The target is bL21, a protein of the large ribosomal subunit, here from Treponema. The binder is a nanobody (VHH) of 118 residues, numbered sequentially along the chain and not by an antibody scheme.

Target sequence: MYALIEYKGKQYKVERGSSIVVDNISEVAPGGCIDVREVLMIGGEGLTRIGSPYLEGVGVRAVVGECFRSRKITVYKYKSKKDYHRTIGHRQWYTRLTVSDILGV

Starting nanobody: QVQLVESGGGLVQPGGSLRLSCVDSRSISSSDWKNWYRQAPGKERELVAALMDGDSTVYADSVKGRFTISRDNAKNTVYLQMRDLKPEDTAVYYCNLIFDPFGESSPWGQGTQVTVSS

The two are predicted to dock like this:
Amino acid sequence: MYALIEYKGKQYKVERGSSIVVDNISEVAPGGCIDVREVLMIGGEGLTRIGSPYLEGVGVRAVVGECFRSRKITVYKYKSKKDYHRTIGHRQWYTRLTVSDILGV
Amino acid sequence: QVQLVESGGGLVQPGGSLRLSCVDSRSISSSDWKNWYRQAPGKERELVAALMDGDSTVYADSVKGRFTISRDNAKNTVYLQMRDLKPEDTAVYYCNLIFDPFGESSPWGQGTQVTVSS
């Protein structure tokens, strides 16, 4: 079973136990929990539900991990040309969210 | 940078057909989720169709049986074939990808306008 969620303007595919990397969350300490109610879709194993735009009564609970600094996370692969890798070298703060449960399923 | 470009929209009569295209300037991985959304005036953007791992597909109830999502990896293109179009399908249509390593979506493009005149 997996979900498609929206968090801070971006979409993520998640399942129980998976991790996603988001921009740093300063308002929740590591070890704290958040609930994401913006669930666009639940799917897998013959179960399919799609929201209009969000599913009611469904949520994703995640545990906030330690923040860390890394190069700006882009989902693009680097070109082999030198100019691209130098431009992408800037560091930013990120937070790992670990999905503990998908609720209301 | 990923830059998704939607095209293929236009003005069409009810019952008509359109095929939307979404082109990525980089390679589209078979493991990336490919999604189409739409946003009608005054409404929130909603998921219309998804093409997932193993070519599994999902459609919103309002478009089931009328819309078909597909891909051509050689052309880095995702398609949305729309048939039997209705006035309520009028919206700006957007595509995006959900990238496998981090599960994050691509940035939104400009979208492509579909108008179904009654």

The site lies mainly on the target's β-strands. One part is largely hydrophobic, with Y2, L4, L40, M41, T48 and I50, and P53 in an adjoining loop. The other is the more polar run of K10, Q11, Y12 and K13, with I20 and V21 nearby. At the start, the nanobody covers the first part with W33 of CDR1, M52 and V58 of CDR2, and several framework residues, while CDR3 lies along the second. All structures and binding effects described here come from computation, not experiment.

## Mutant 1: position 31

Mutant S31→R is predicted to preserve binding to the target. In CDR1, S31 forms a backbone hydrogen bond to the target's K13, whereas arginine only grazes that lysine. The binder's E104 also stops resting against the target's K10. The long, positive side chain finds no new partner and brings no apparent benefit, so the starting sequence remains the working design.

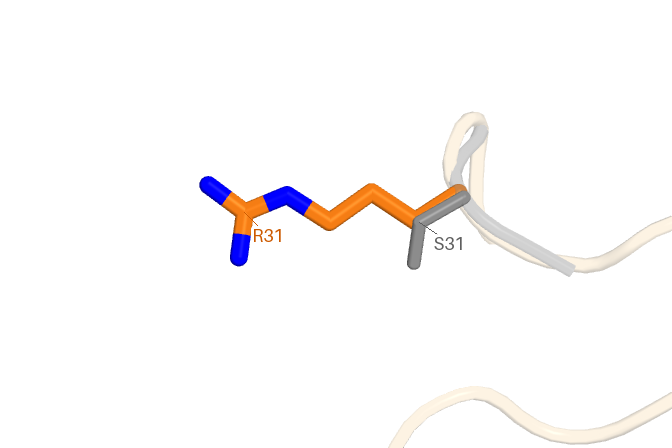
S31→R, with no target residue near enough to draw; in the close-ups the old side chain is gray, the new one orange and target residues blue. The close-ups each come from a single predicted structure, whose polar contacts are dashed; some don't hold up in repeat predictions, and the text doesn't count them.

## Mutant 2: position 58

V58→A, when placed in the working design, shifts predicted binding favorably. Valine at this CDR2 position lies against the target's M41, T48 and I50, and alanine reaches only T48. Elsewhere, the binder's D32 gains a salt bridge with the target's K13, while the binder's N96 loses its hydrogen bond to Q11.

Removing hydrophobic contact usually costs something, so the local contacts do not explain the gain. One possibility is that the branched valine crowds this spot and a methyl group lets the rest of the interface settle. A58 enters the working design.

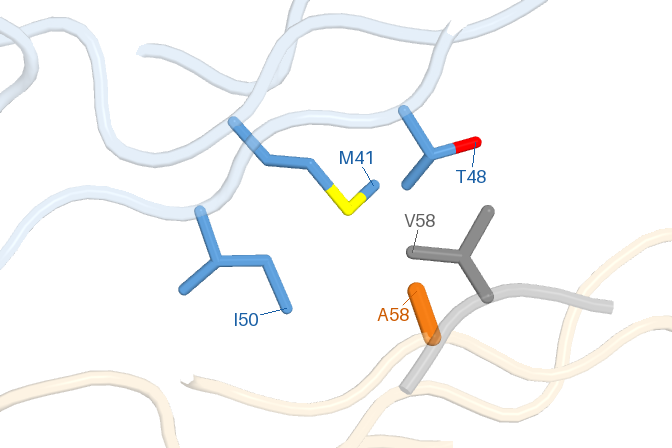
V58→A beside the target's M41, T48 and I50.

## Mutant 3: positions 30, 58 and 105

With S30→G, A58→V and S105→D, predicted binding weakens. Glycine in CDR1 gives up the faint contact of S30 with the target's K77, K81 and Y84, and valine regains M41 and I50. In CDR3, S105 is hydrogen-bonded to both the backbone and side chain of the target's Q11, and aspartate trades these bonds for a salt bridge with K10.

The binder shifts, and the target's K13 loses its salt bridges with D32 and D100 and its backbone bond with G103. The decline agrees with the earlier preference for alanine at 58, although any of the three changes could contribute. None is kept.

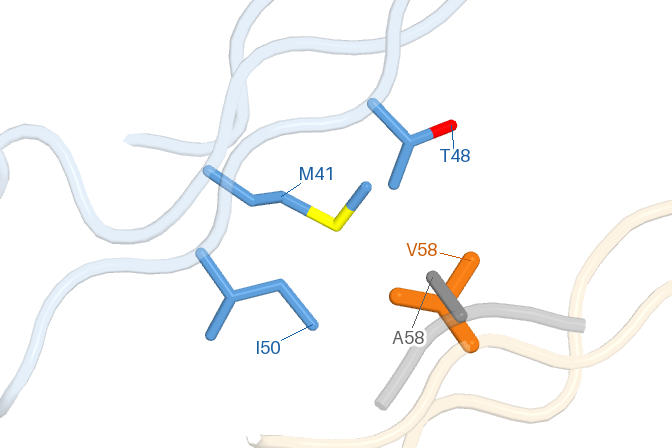
A58→V with the target's M41, T48 and I50.

## Mutant 4: positions 59 and 104

Given Y59→K and E104→D, the mutant is expected to bind about as well as the working design. Position 59 in CDR2 only brushes the target's I50 with either side chain. In CDR3, the shorter aspartate keeps glutamate's contact with the target's Y12 but not its salt bridge with K10. The binder moves, bringing its framework Y37 against Q11. The K10 salt bridge may be worth little, or the new contact may offset its loss. The working design is unchanged.

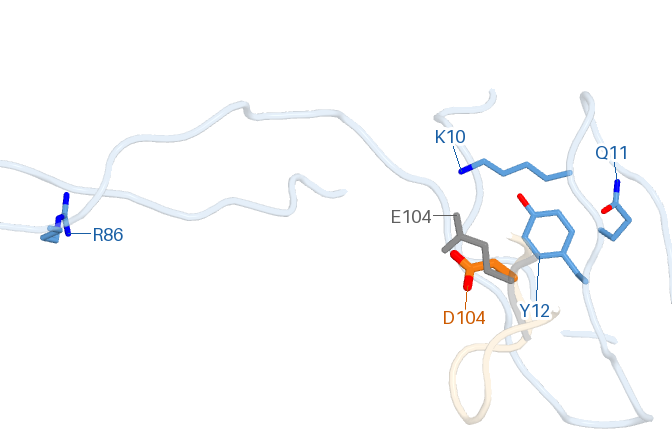
E104→D near the target's K10, Q11, Y12 and R86.

## Mutant 5: position 98

It seems from the prediction that the I98→L mutant binds about as strongly as the working design. Both isomers at this CDR3 position sit against the target's L4 and Q11, so the hydrophobic contact survives the different branching. The pose moves, however, and the binder loses the D32 salt bridge with K13, along with the contacts of M52 with Y2 and of A58 with T48. Leucine is tolerated here without advantage, and isoleucine stays.

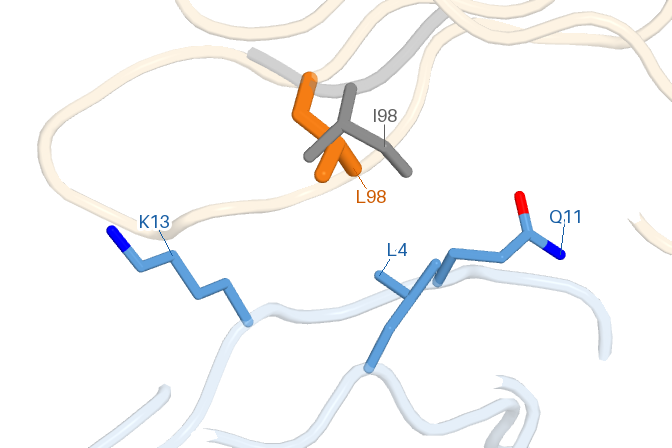
I98→L among the target's L4, Q11 and K13.

## Mutant 6: position 105

Mutant S105→D leaves predicted binding about level. Serine's hydrogen bonds with the target's Q11 disappear, and aspartate finds no lasting partner. As the binder shifts, G103 loses its backbone bond with K13 and E104 its salt bridge with K10. In exchange, the binder's N96 bonds to Q11 and its P101 makes a backbone hydrogen bond with the target's V21.

CDR3 thus appears to have more than one comparable way of lying on this surface. The result also suggests that D105 alone does not account for the decline in mutant 3. Serine is retained.

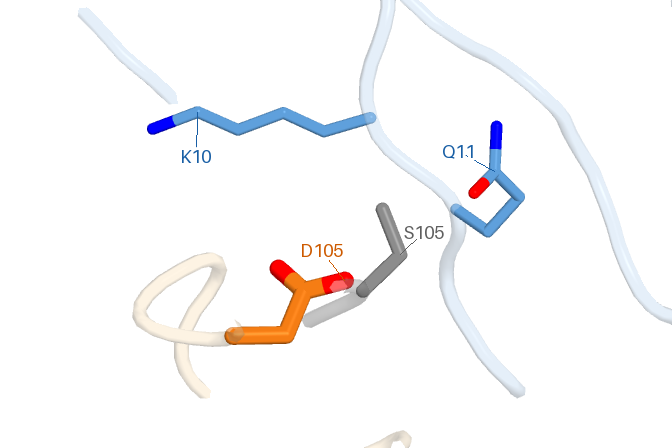
S105→D next to the target's K10 and Q11.

## Mutant 7: positions 30, 58 and 100

S30→W, A58→Q and D100→Y, when placed in the working design, shift predicted binding very unfavorably. The mutant cannot be positioned reliably on the target, so its contacts are unknown. Tryptophan adds bulk at the rim of the interface, glutamine puts a long polar group where alanine meets the target's T48, and tyrosine removes an acid paired with the target's K13. Each is a plausible liability, but their effects cannot be separated. All three are discarded.

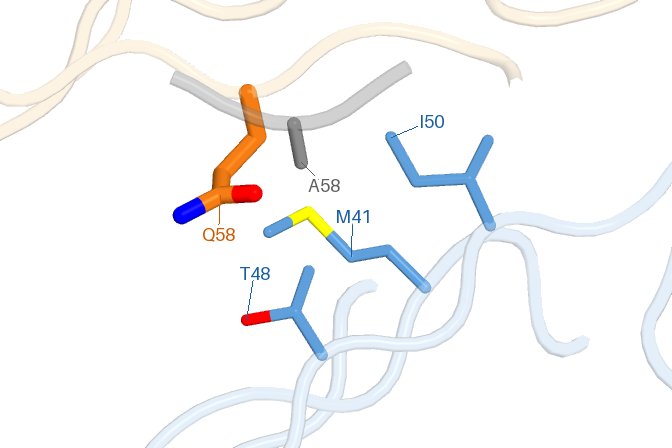
A58→Q and the target's M41, T48 and I50.

## Mutant 8: position 33

With W33→R, predicted binding weakens sharply. The tryptophan in CDR1 spreads its ring over the target's Y2, L4, K13 and M41. Arginine loses these contacts and brings a positive charge close to K13. The binder shifts and gains a backbone bond from F99 to the target's Q11, but D32 parts from K13, M52 from M41 and I98 from Q11.

Because this is a single change, it marks position 33 as important. The loss of a broad nonpolar surface and the repulsion between like charges probably both contribute. W33 stays.

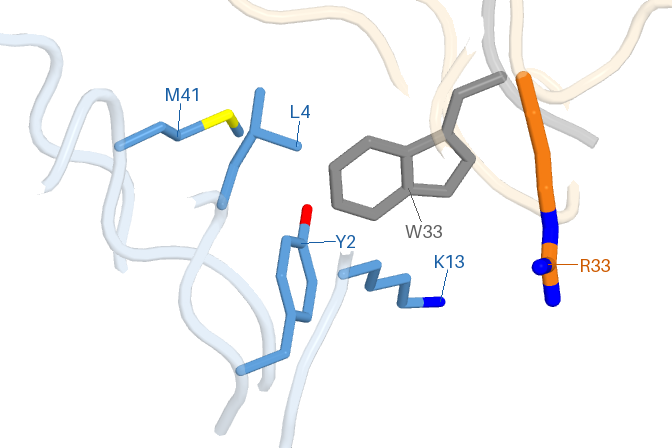
W33→R among the target's Y2, L4, K13 and M41.

## Mutant 9: position 100

Given D100→E, the mutant is expected to match the working design in binding. Either acid at this CDR3 position forms a salt bridge with the target's K13, whose flexible side chain can presumably accommodate the extra methylene. The binder's N96 regains its hydrogen bond to Q11, while D32 loses its bridge to K13. Length seems to matter little when the charge is conserved, and aspartate is kept.

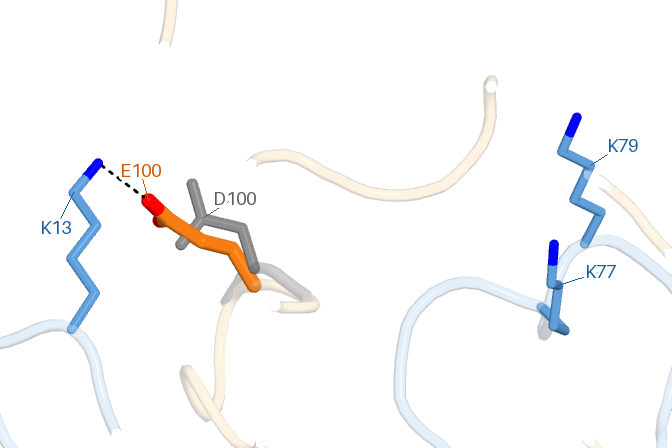
D100→E with the target's K13, K77 and K79.

## Mutant 10: positions 96 and 104

It seems from the prediction that the mutant with N96→K and E104→G binds more strongly than the working design. Both positions are in CDR3. Asparagine scarcely reaches the target's Q11, whereas lysine lies against it. Glycine gives up glutamate's salt bridge with K10 and its close contact with Y12, and only skims Q11 and Y12.

In the shifted pose, the binder's Y37 rests against Q11 and hydrogen-bonds to it, and S31 recovers its backbone bond to K13. The links of D32 and G103 to K13, and of A58 to T48, are lost. A more flexible loop and a closer fit around Q11 could explain the gain, but neither change is tested alone. Both enter the working design.

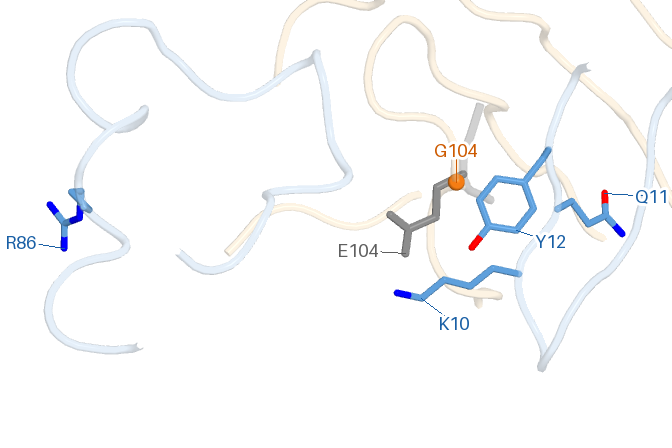
E104→G near the target's K10, Q11, Y12 and R86.

## Mutant 11: positions 50 and 97

Mutant A50→K with L97→I shows greatly diminished binding in the prediction, and no dependable pose emerges. A50 in CDR2 sits against the target's M41, while L97 in CDR3 has no persistent contact with the target. A long, charged lysine on a hydrophobic patch is the more obvious suspect, although isoleucine could also disturb the base of CDR3. Neither change is kept.

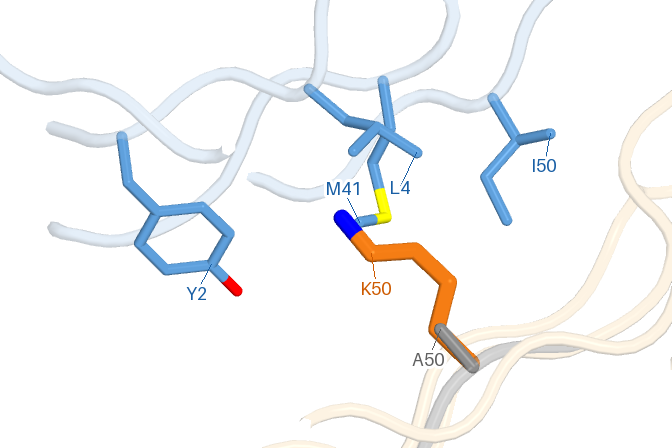
A50→K, laid onto the earlier design's pose, with the target's Y2, L4, M41 and I50.

## Mutant 12: position 105 in the new background

S105→D, when placed in the working design that now carries K96 and G104, leaves predicted binding about where it was. Serine touches the target's Q11 and hydrogen-bonds to its backbone. Aspartate keeps that bond but leans against K10 instead. This looks like an even exchange, and serine remains.

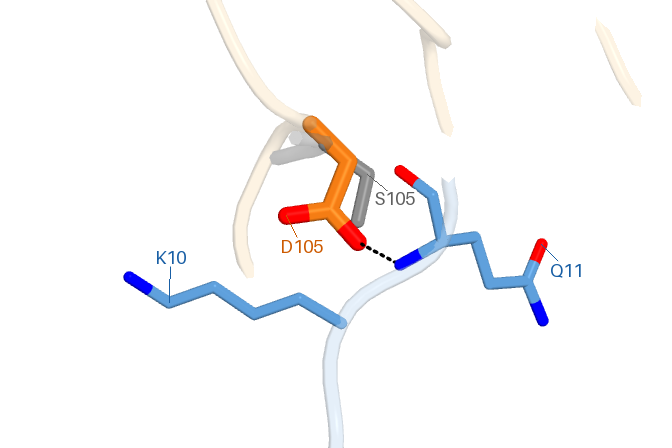
S105→D beside the target's K10 and Q11.

## Mutant 13: positions 32, 99 and 100

With D32→H, F99→R and D100→R, predicted binding weakens. The binder's D32 and D100 are both in loose contact with the target's K13 at this stage. Histidine loses that contact, and R100 sets a like charge near the lysine. R99 also forfeits phenylalanine's hydrophobic contact with the target's V75.

The binder's D53 gains a salt bridge with K13, evidently without making up the difference. Exchanging acids for more basic residues beside a lysine is a likely cause, although the lost V75 contact may share in it. The working design is unchanged.

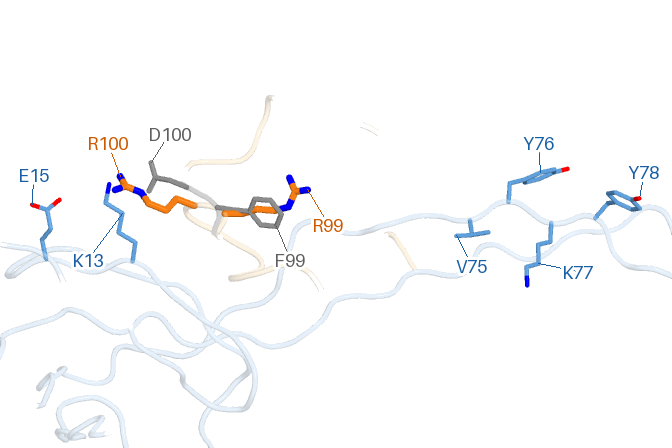
D100→R and F99→R with the target's K13, E15, V75, Y76, K77 and Y78.

## Mutant 14: positions 53, 102 and 105

Given D53→P, F102→P and S105→D, the mutant is expected to surpass the working design in binding. P53 in the binder's CDR2 drops aspartate's slight contact with the target's K13. In CDR3, F102 only brushes the target's V21 and I73, whereas proline nestles against I20 and V21 and makes a backbone hydrogen bond with V21. D105 keeps serine's contact and backbone bond with Q11 and also touches K10. The binder's P101 comes to rest on K13, while I98 leaves Q11.

Since S105→D alone is neutral in this background, the gain seems to require at least one of the prolines. P102 has the clearer structural case, as a compact ring may stiffen the loop and let its backbone approach the target strand, but it is not tested separately. All three changes are carried forward.

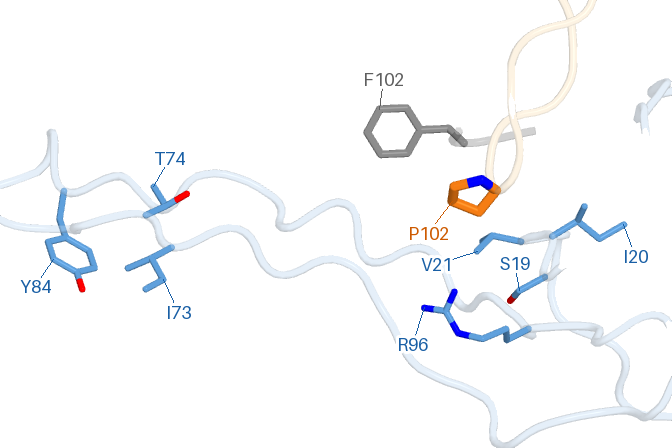
F102→P with the target's S19, I20, V21, I73, T74, Y84 and R96.

## Mutant 15: positions 52, 98 and 99

It seems from the prediction that the mutant with M52→L, I98→L and F99→M binds less strongly than the working design. L52 keeps methionine's contact with the target's Y2, and position 99 remains marginal to K13. I98 lies against the target's L4, Y12 and K13, whereas leucine meets L4 and Q11 and makes a backbone hydrogen bond to K13.

Further along CDR3, D100 and P101 lose their close fit with K13, and P102 loses I20. Conservative changes may therefore unseat neighboring residues. Leucine at 98 was neutral in an earlier background, and it cannot be singled out here. None of the changes is kept.

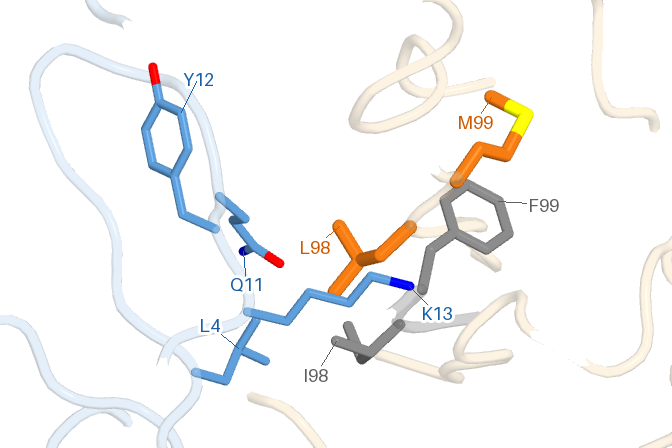
I98→L and F99→M near the target's L4, Q11, Y12 and K13.

## Mutant 16: positions 34, 98 and 101

Mutant K34→Y with I98→L and P101→L is predicted to bind far more weakly. Position 34 in CDR1 has no stable target contact with either residue. L98 keeps the target's L4 but loses Y12 and K13, and L101 loses proline's contact with K13.

The disruption extends beyond CDR3, as the binder's S31 loses its bond to K13, W33 leaves L4 and A50 leaves M41. Removing proline may relax the loop, and tyrosine may disturb the region around W33, but the causes cannot be separated. The working design stands.

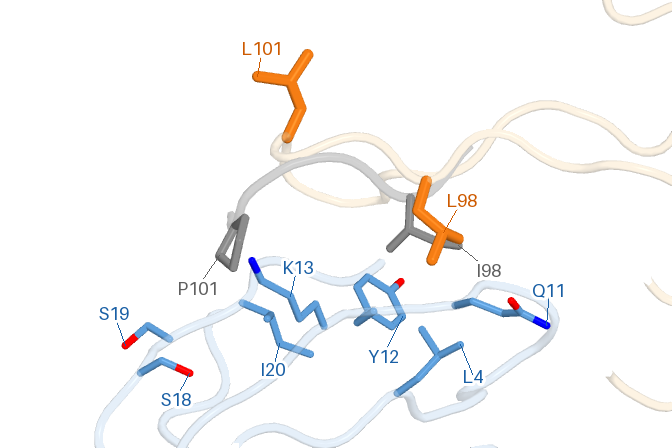
I98→L and P101→L with the target's L4, Q11, Y12, K13, S18, S19 and I20.

## The resulting design

The best design is mutant 14, which differs from the start by D53→P, V58→A, N96→K, F102→P, E104→G and S105→D. It is predicted to bind far better than the starting nanobody, and its interface is modelled with confidence.

Final nanobody: QVQLVESGGGLVQPGGSLRLSCVDSRSISSSDWKNWYRQAPGKERELVAALMPGDSTAYADSVKGRFTISRDNAKNTVYLQMRDLKPEDTAVYYCKLIFDPPGGDSPWGQGTQVTVSS

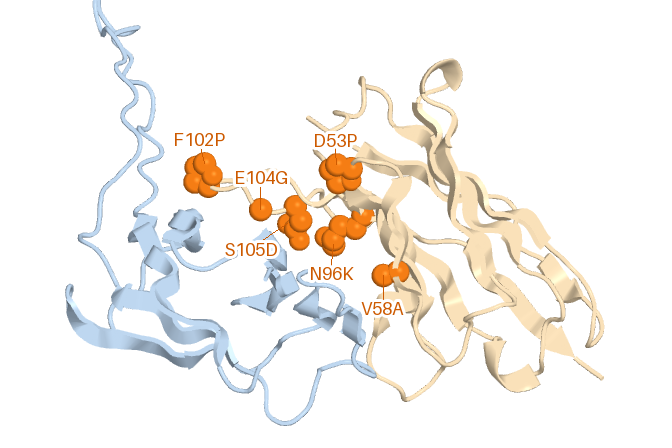
The whole final complex, with the target pale blue, the binder pale orange and the side chains that differ from the start as orange spheres.

## What the target asks of a binder

On the hydrophobic part of the site, the predictions favor a large aromatic residue at binder position 33, covering the target's Y2, L4 and M41 and reaching K13. Small side chains suit positions 50 and 58, with alanine preferred to valine at 58. The binder's L47 covers M41 and I50, M52 meets Y2, and E44 and E46 rest on the target's P53, although the framework contacts are not tested by any change.

On the polar part, the favored design surrounds the target's K13 with the backbone of S31, the nonpolar side chains of I98 and P101, and an acid at 100, where aspartate and glutamate perform alike in the one comparison made. The target's Q11 takes hydrogen bonds from Y37 and from position 105, which accepts serine or aspartate. P102 brings CDR3 against I20 and V21. K96 with G104 is favored as a pair, and a salt bridge to K10 appears dispensable.

The predictions argue most directly against replacing W33 with arginine. On the weaker evidence of combined changes, they also disfavor positive charge at 100, long polar side chains at 50 or 58, and further changes to I98 and P101 once P102 is in place. Overall, they favor a close fit around Q11, K13 and the neighboring hydrophobic patch over added bulk.